The target was a MarR family transcriptional regulator from Pseudomonadota.

Target sequence: MNTPCICTDLRRASRKLTEAYDAALESFDINIAQYFLLRTIADHQPVSLTQLGALVDLDRSTIGRNVKVLESRELAHIDIDAGDQRERVVSLTADGRALLRRATPAWDRCQVSVVEKIGAGKIRALRAVLAELGEAIN

Starting nanobody, numbered sequentially along the chain: EVQLVESGGGLVQPGRSLTLSCAASGFTFFFASMGWYRQAPGKQRELVAAIGNRRTNYADSVKGRFTISRDNAKNSIYLQMNSLRPEDTALYYCAAIDFGEGFKKYWGQGTQVTVSS

Predicted starting complex, target first:
């Protein structure tokens, strides 16, 4: 079968975008997935791993591993919520907040660059098609 | 312009059920993460339930009693609240995070739920 499939085309496009965002964030020693996670923690901290997983649509084990990577780099801290040892919560450290603050302009520039290269109208159309695809396949 | 409109609040007796609804507009709903927050008088606003495309999460105080769901075709989320208790009395807010718009967080105006005899 030599005919390209829609899934393969989307995966190739996603990999290209991921490479661009990862390159923009490389000087901060984080990738786009880590940037997204840091931003989400910053907005909802203190946030449980289960809550965080629901917010970023990842399973509990995956989000746990990703947060452990951030903790090992002293960018995030896992703490115990008051009075409930089972509810472990995540917050950014001072280093994590500082890194996020420094990295956000680089992320912003990458966003602007992608929009400028493709065109805002095409980006809006792409988002609409991706949403329709997601809803239709469900 | 982003709008989140809550409805379904009211006065109910302990042990009864209530369903909250939130209709969203002004952003691409499919890409947003959604949630219900509540704020009781003199307390901080707290996350009650959150939902991405598939994953849900609940505060410990409501697990087993509350269920969040989303209907992408209607751009809506719902909170089914069963076995209501007086401590569930609060102003309930719908919230959205549109990651495609720079992680902006949007809030509704809230709907009051009062659980009392």
């Amino acid at each position: 079968m030599n005919t390209p499939c829609i899934c393969t085309d989307l995966r190739r496009a996603s990999r290209k975008l991921t490479e661009a965002y990862d390159a923009a964030l490389e000087s901060f020693d984080i990738n786009i997935a880590q940037y997204f996670l840091l931003r989400t923690i910053a907005d909802h901290q203190p946030v449980s791993l289960t809550q965080l997983g629901a917010l970023v649509d990842l399973d509990r084990s995956t989000i746990g591993r990703n947060v452990k990577v951030l903790e090992s780099r002293e960018l995030a801290h896992i703490d115990i919520d008051a009075g409930d040892q089972r509810e472990r919560v995540v917050s950014l450290t001072a280093d994590g907040r500082a890194l996020l603050r420094r990295a956000t302009p680089a992320w912003d520039r990458c966003q602007v660059s992608v929009v400028e290269k493709i065109g805002a109208g095409k980006i809006r159309a792409l988002r609409a098609v991706l949403a329709e695809l997601g809803e239709a396949i469900n | 312009e982003v709008q989140l409109v809550e409805s379904g609040g009211g006065l109910v007796q302990p042990g009864r059920s209530l369903t909250l609804s939130c209709a969203a507009s002004g952003f691409t709903f499919f890409f947003a993460s959604m949630g219900w927050y509540r704020q009781a008088p003199g307390k901080q606003r707290e996350l009650v339930a959150a939902i991405g495309n598939r994953r849900t999460n609940y505060a410990d105080s409501v697990k087993g009693r509350f269920t969040i769901s989303r209907d992408n075709a209607k751009n809506s989320i719902y909170l089914q609240m069963n076995s209501l208790r007086p401590e569930d009395t609060a102003l309930y807010y719908c919230a959205a995070i549109d990651f495609g718009e720079g992680f902006k967080k949007y809030w509704g105006q809230g709907t009051q739920v009062t659980v009392s005899s």

All structures and binding outcomes described here were computed by a predictive model, and none was measured experimentally.

## Variant 1: F31V

The CDR1 change F31V was predicted to diminish binding. In the starting design, which remained the baseline, F31 rested against target R127 and L130. With valine, the nanobody could not be placed reliably, perhaps because the short side chain could not reach that helix.

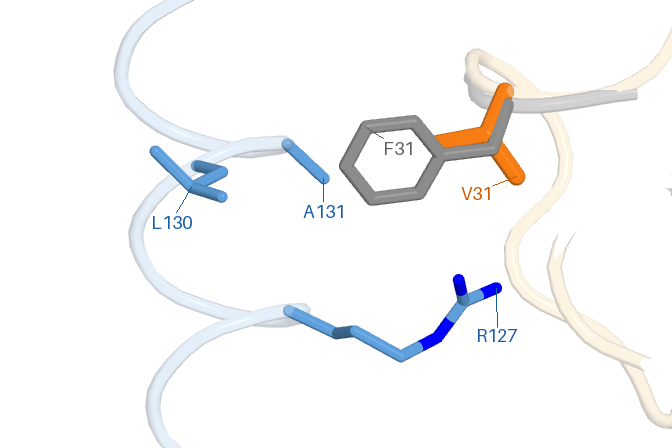
F31V laid onto the starting pose near target R127, L130 and A131, with the old side chain in gray, the new one in orange and target residues in blue. Throughout, dashed lines are the polar contacts of just the one model drawn; the text goes by what most predictions agree on, which may be fewer bonds.

## Variant 2: F31W+G102Q

The calculation disfavored F31W+G102Q. Baseline F31 lay against target R127 and L130, and the backbone of G102 in CDR3 hydrogen-bonded to target R39. The variant had no dependable binding geometry. Either larger side chain might have crowded its site, but their effects could not be separated.

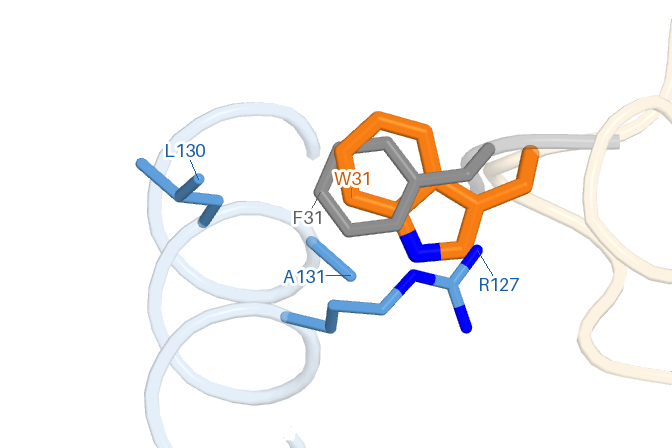
F31W beside target R127, L130 and A131.

## Variant 3: M34F+K105T

With M34F+K105T the modelled interface improved, and this variant became the baseline. In CDR3, K105 had only grazed target D43 and H44, whereas T105 hydrogen-bonded to both and sat against H44. In CDR1, M34 had lacked a steady target contact, and F34 just reached target L55. Elsewhere, binder F31 and I97 gained contacts with target A131 and L55, respectively, and the binder N53 backbone bonded to target D57.

A short hydroxyl-bearing side chain plausibly suited the polar D43 and H44 pair better than a flexible lysine, although neither change was tested alone.

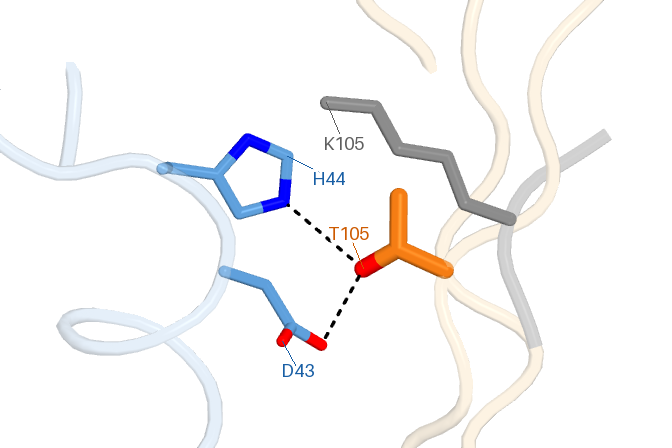
K105T beside target D43 and H44.

## Variant 4: F30Y

F30Y was predicted to be tolerated but offered no clear advantage, so it was not retained. Both rings lay against target A131, G134 and E135, and the added hydroxyl found no hydrogen-bonding partner on the target.

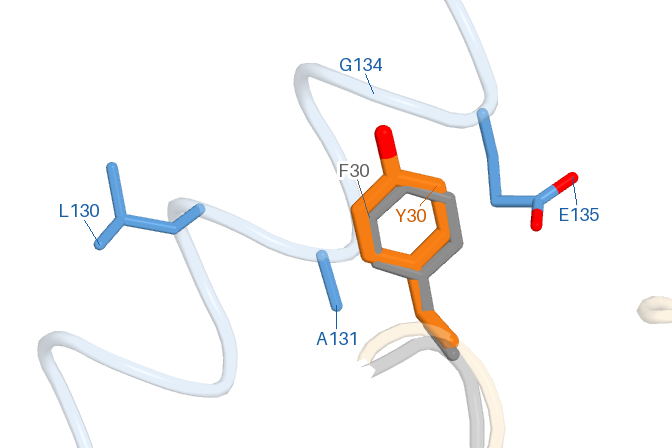
F30Y with target L130, A131, G134 and E135.

## Variant 5: T28Y+F30Y

T28Y+F30Y was predicted to bind much more tightly, and both changes were carried into the new baseline. Where T28 had merely brushed target R127 and A131, Y28 lay across R127, A128 and A131 and hydrogen-bonded to the A128 backbone. Y30 stayed against target G134 and E135 but left A131.

Hydrogen bonds also appeared from binder R45 to the target D43 backbone and from the binder E101 backbone to target R39. Binder F103 exchanged target Y35 for V56, while binder F31 and F99 lost target R127 and F36, respectively.

Because F30Y alone had been neutral, T28Y probably drove the gain, possibly in concert with Y30. Alanines leave a helix surface open, which can let an aromatic ring lie close and bring its hydroxyl to the backbone.

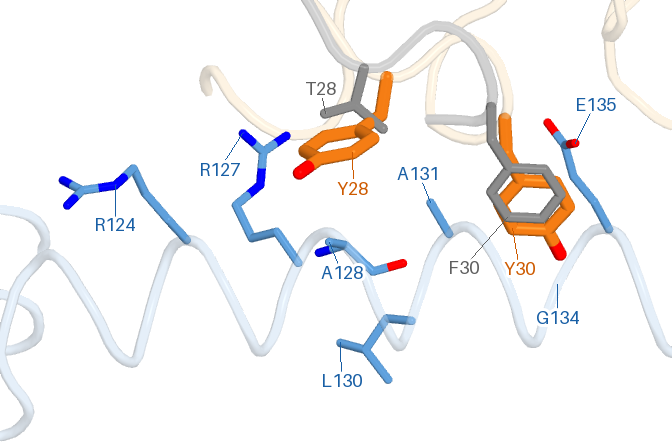
T28Y+F30Y with target R124, R127, A128, L130, A131, G134 and E135.

## Variant 6: F31M+G52K

F31M+G52K was strongly disfavored by the calculation. Baseline F31 contacted target L130 and A131, and G52 in CDR2 lay just within reach of target A54 and D57. No reliable complex emerged for the variant. Although lysine could in principle pair with D57, there may have been no room for it, and loss of the F31 ring may also have contributed.

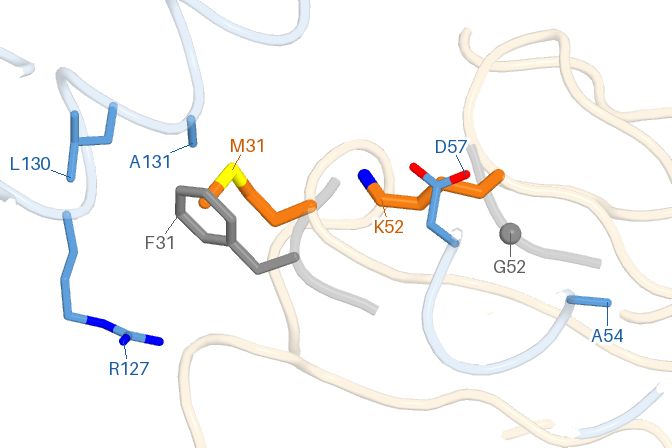
F31M+G52K with target A54, D57, R127, L130 and A131.

## Variant 7: Y28I+F103V

The modelled interface deteriorated with Y28I+F103V. I28 kept target R127 but lost both alanine contacts and the bond to the A128 backbone. In CDR3, V103 touched target F36 and R39 instead of F36 and V56. Binder F31 regained target R127, while binder E101 lost its bond to R39. The smaller side chains presumably covered the surface less well, though neither could be blamed individually.

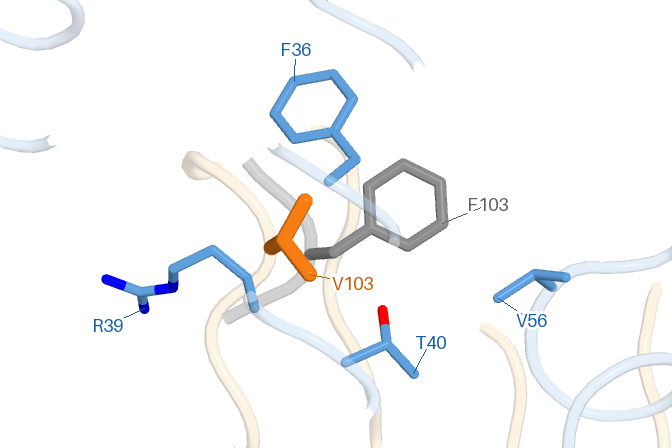
F103V among target F36, R39, T40 and V56.

## Variant 8: K104E

The single change K104E was predicted to be highly damaging. Lysine and glutamate alike made only marginal contact with target R39, so direct contacts did not explain the result. Elsewhere, hydrogen bonds from binder R55 to target L58 and from binder E101 to R39 disappeared. E101 instead formed a salt bridge with target R127, and binder F103 shifted from target V56 to Y35. The charge reversal may therefore have acted by rearranging CDR3.

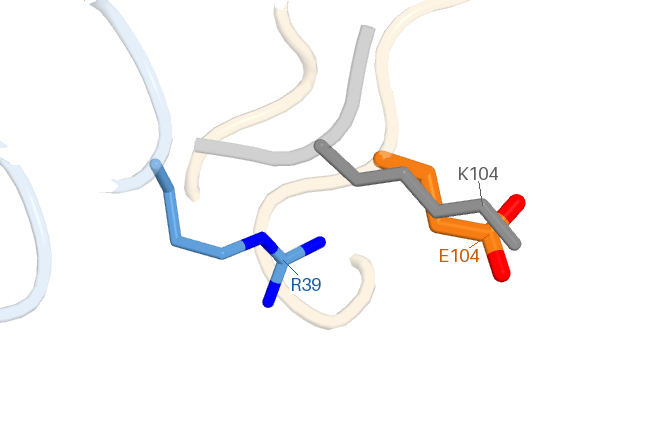
K104E next to target R39.

## Variant 9: S33D

Predicted binding fell sharply with S33D. In CDR1, S33 had nestled against target L55 and hydrogen-bonded to its backbone. Aspartate kept the contact but lost the bond, and it placed a negative charge near target D57. Binder T105 also ceased to pack against target H44. The site appeared to need a small, neutral hydrogen-bond donor, a role that a carboxylate cannot fill.

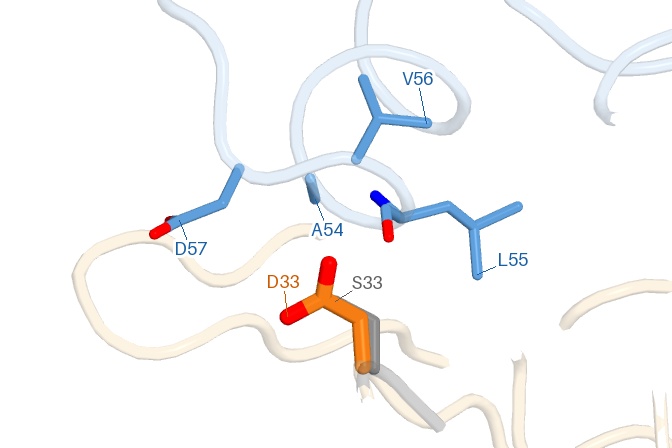
S33D with target A54, L55, V56 and D57.

## Variant 10: N57Q+G102F

N57Q+G102F was predicted to bind far more weakly than the baseline. Local contacts offered little explanation: binder Q57 kept target T50 and Q51 and added A54, and F102 preserved the backbone bond to target R39. However, binder R45 and E101 lost their bonds to target D43 and R39, and binder F103 moved from target V56 to Y35. Replacing a flexible glycine might have distorted CDR3, but an effect of N57Q could not be excluded.

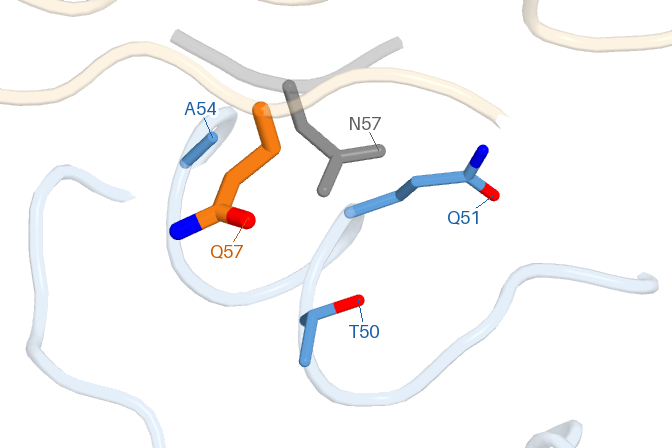
N57Q beside target T50, Q51 and A54.

## Variant 11: Y30F+F34I

The calculation weighed heavily against Y30F+F34I. F30 contacted target A131 and G134 rather than G134 and E135, and I34 lost the light contact of F34 with target L55. The bonds from binder R55 and E101 to target L58 and R39 were also lost, although binder D98 gained a salt bridge with target R127. The earlier equivalence of the two rings at position 30 pointed toward F34I, but that comparison had been made without Y28.

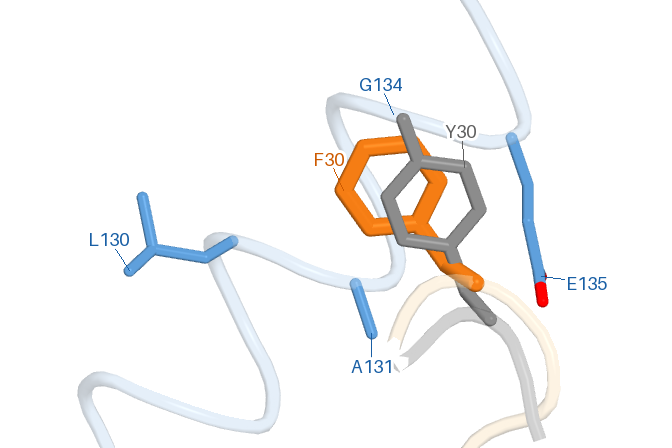
Y30F near target L130, A131, G134 and E135.

## Variant 12: S33Y+F34I

S33Y+F34I was predicted to diminish binding greatly. Both original residues had met target L55, S33 closely and F34 only lightly, and the variant could not be positioned with confidence. Tyrosine may have been too large to reproduce the serine's bond to the target backbone, although F34I had already featured in another large loss.

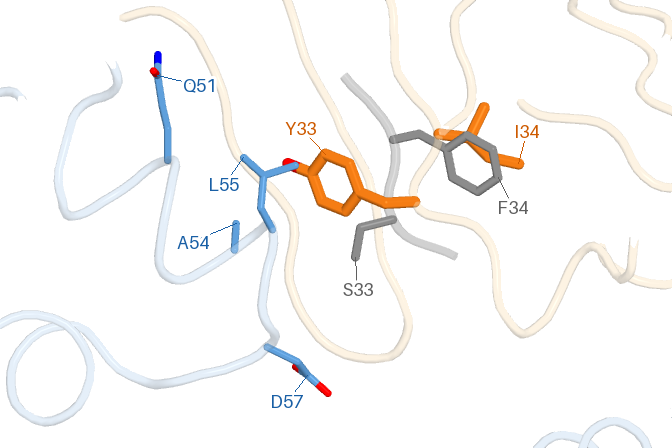
S33Y+F34I with target Q51, A54, L55 and D57.

## Variant 13: Y30L+F31V

With Y30L+F31V the modelled interface deteriorated markedly. L30 retained target E135 but not G134, and V31 made no lasting contact where F31 had covered target L130 and A131. New contacts from binder F99 to target D57 and from binder E101 to target R127 did not compensate. The result agreed with the predicted cost of F31V alone, leaving the contribution of Y30L uncertain.

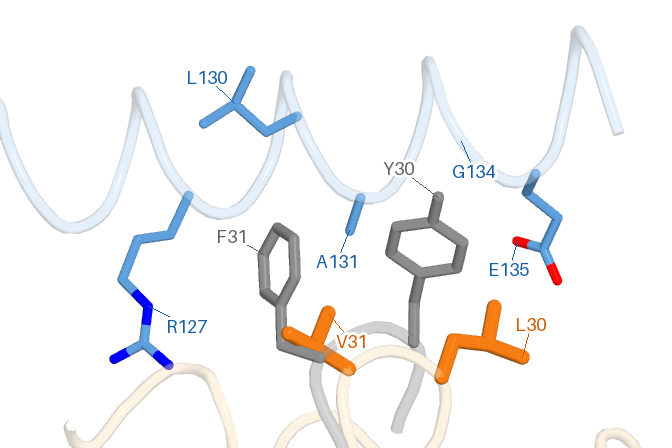
Y30L+F31V with target R127, L130, A131, G134 and E135.

## Variant 14: G52K+T105K

G52K+T105K was predicted to be severely damaging. It removed the threonine that bonded to target D43 and H44 and introduced a long side chain near target A54 and D57. No trustworthy pose was obtained, so lost hydrogen bonds and crowding both remained possible causes.

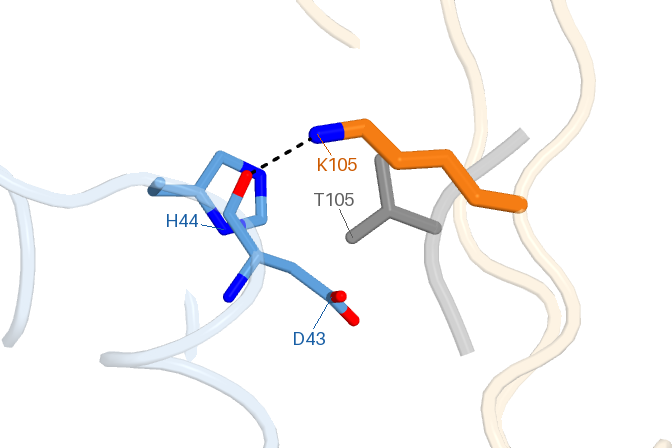
T105K beside target D43 and H44.

## Variant 15: E101S

E101S was favored by the calculation and was retained. Both residues bonded to target R39 through their backbone, so the contacts did not account for the gain. One possibility was that serine avoided the cost of holding an unpaired charge near the interface.

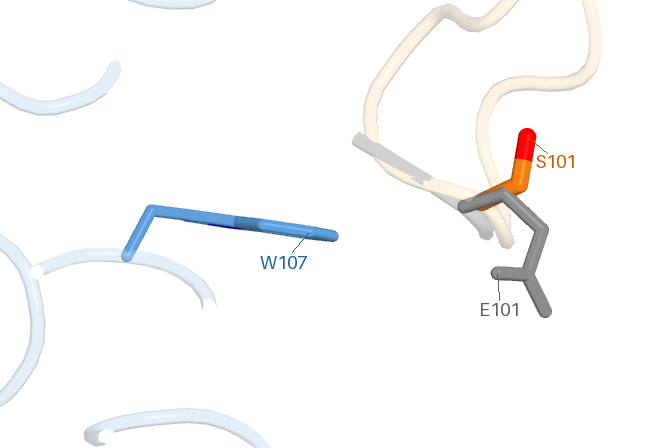
E101S with target W107.

## Final design and target preferences

The best design combined T28Y+F30Y+M34F+E101S+K105T. Its interface was modelled with confidence, and it was predicted to bind far more tightly than the starting nanobody.

Final sequence: EVQLVESGGGLVQPGRSLTLSCAASGFYFYFASFGWYRQAPGKQRELVAAIGNRRTNYADSVKGRFTISRDNAKNSIYLQMNSLRPEDTALYYCAAIDFGSGFKTYWGQGTQVTVSS

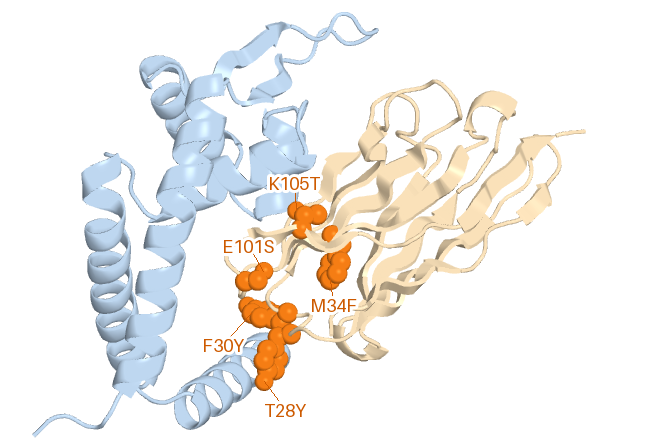
The final complex, with the target in pale blue, the binder in pale orange and side chains that differ from the start as orange spheres.

The predictions favored aromatic side chains at binder positions 28, 30 and 31, spread along the target helix from R127 to E135. Tyrosine at 28 accompanied the largest gain, and every variant that replaced F31 was disfavored. Around target L55 and D57, they favored a small neutral donor at binder position 33, alongside CDR2 backbone bonds to D57. F34 belonged to the preferred combination, although its role was never isolated.

In CDR3, the preferred arrangement placed T105 against target D43 and H44, F103 against target F36 and V56, and the backbones of the small residues S101 and G102 against target R39. The clearest changes to avoid were valine at 31, aspartate at 33 and glutamate at 104. On the weaker evidence of paired changes, the predictions also disfavored bulky residues at 33, 52 and 102, lysine at 105, and aliphatic replacements for the rings at 28, 30, 34 and 103.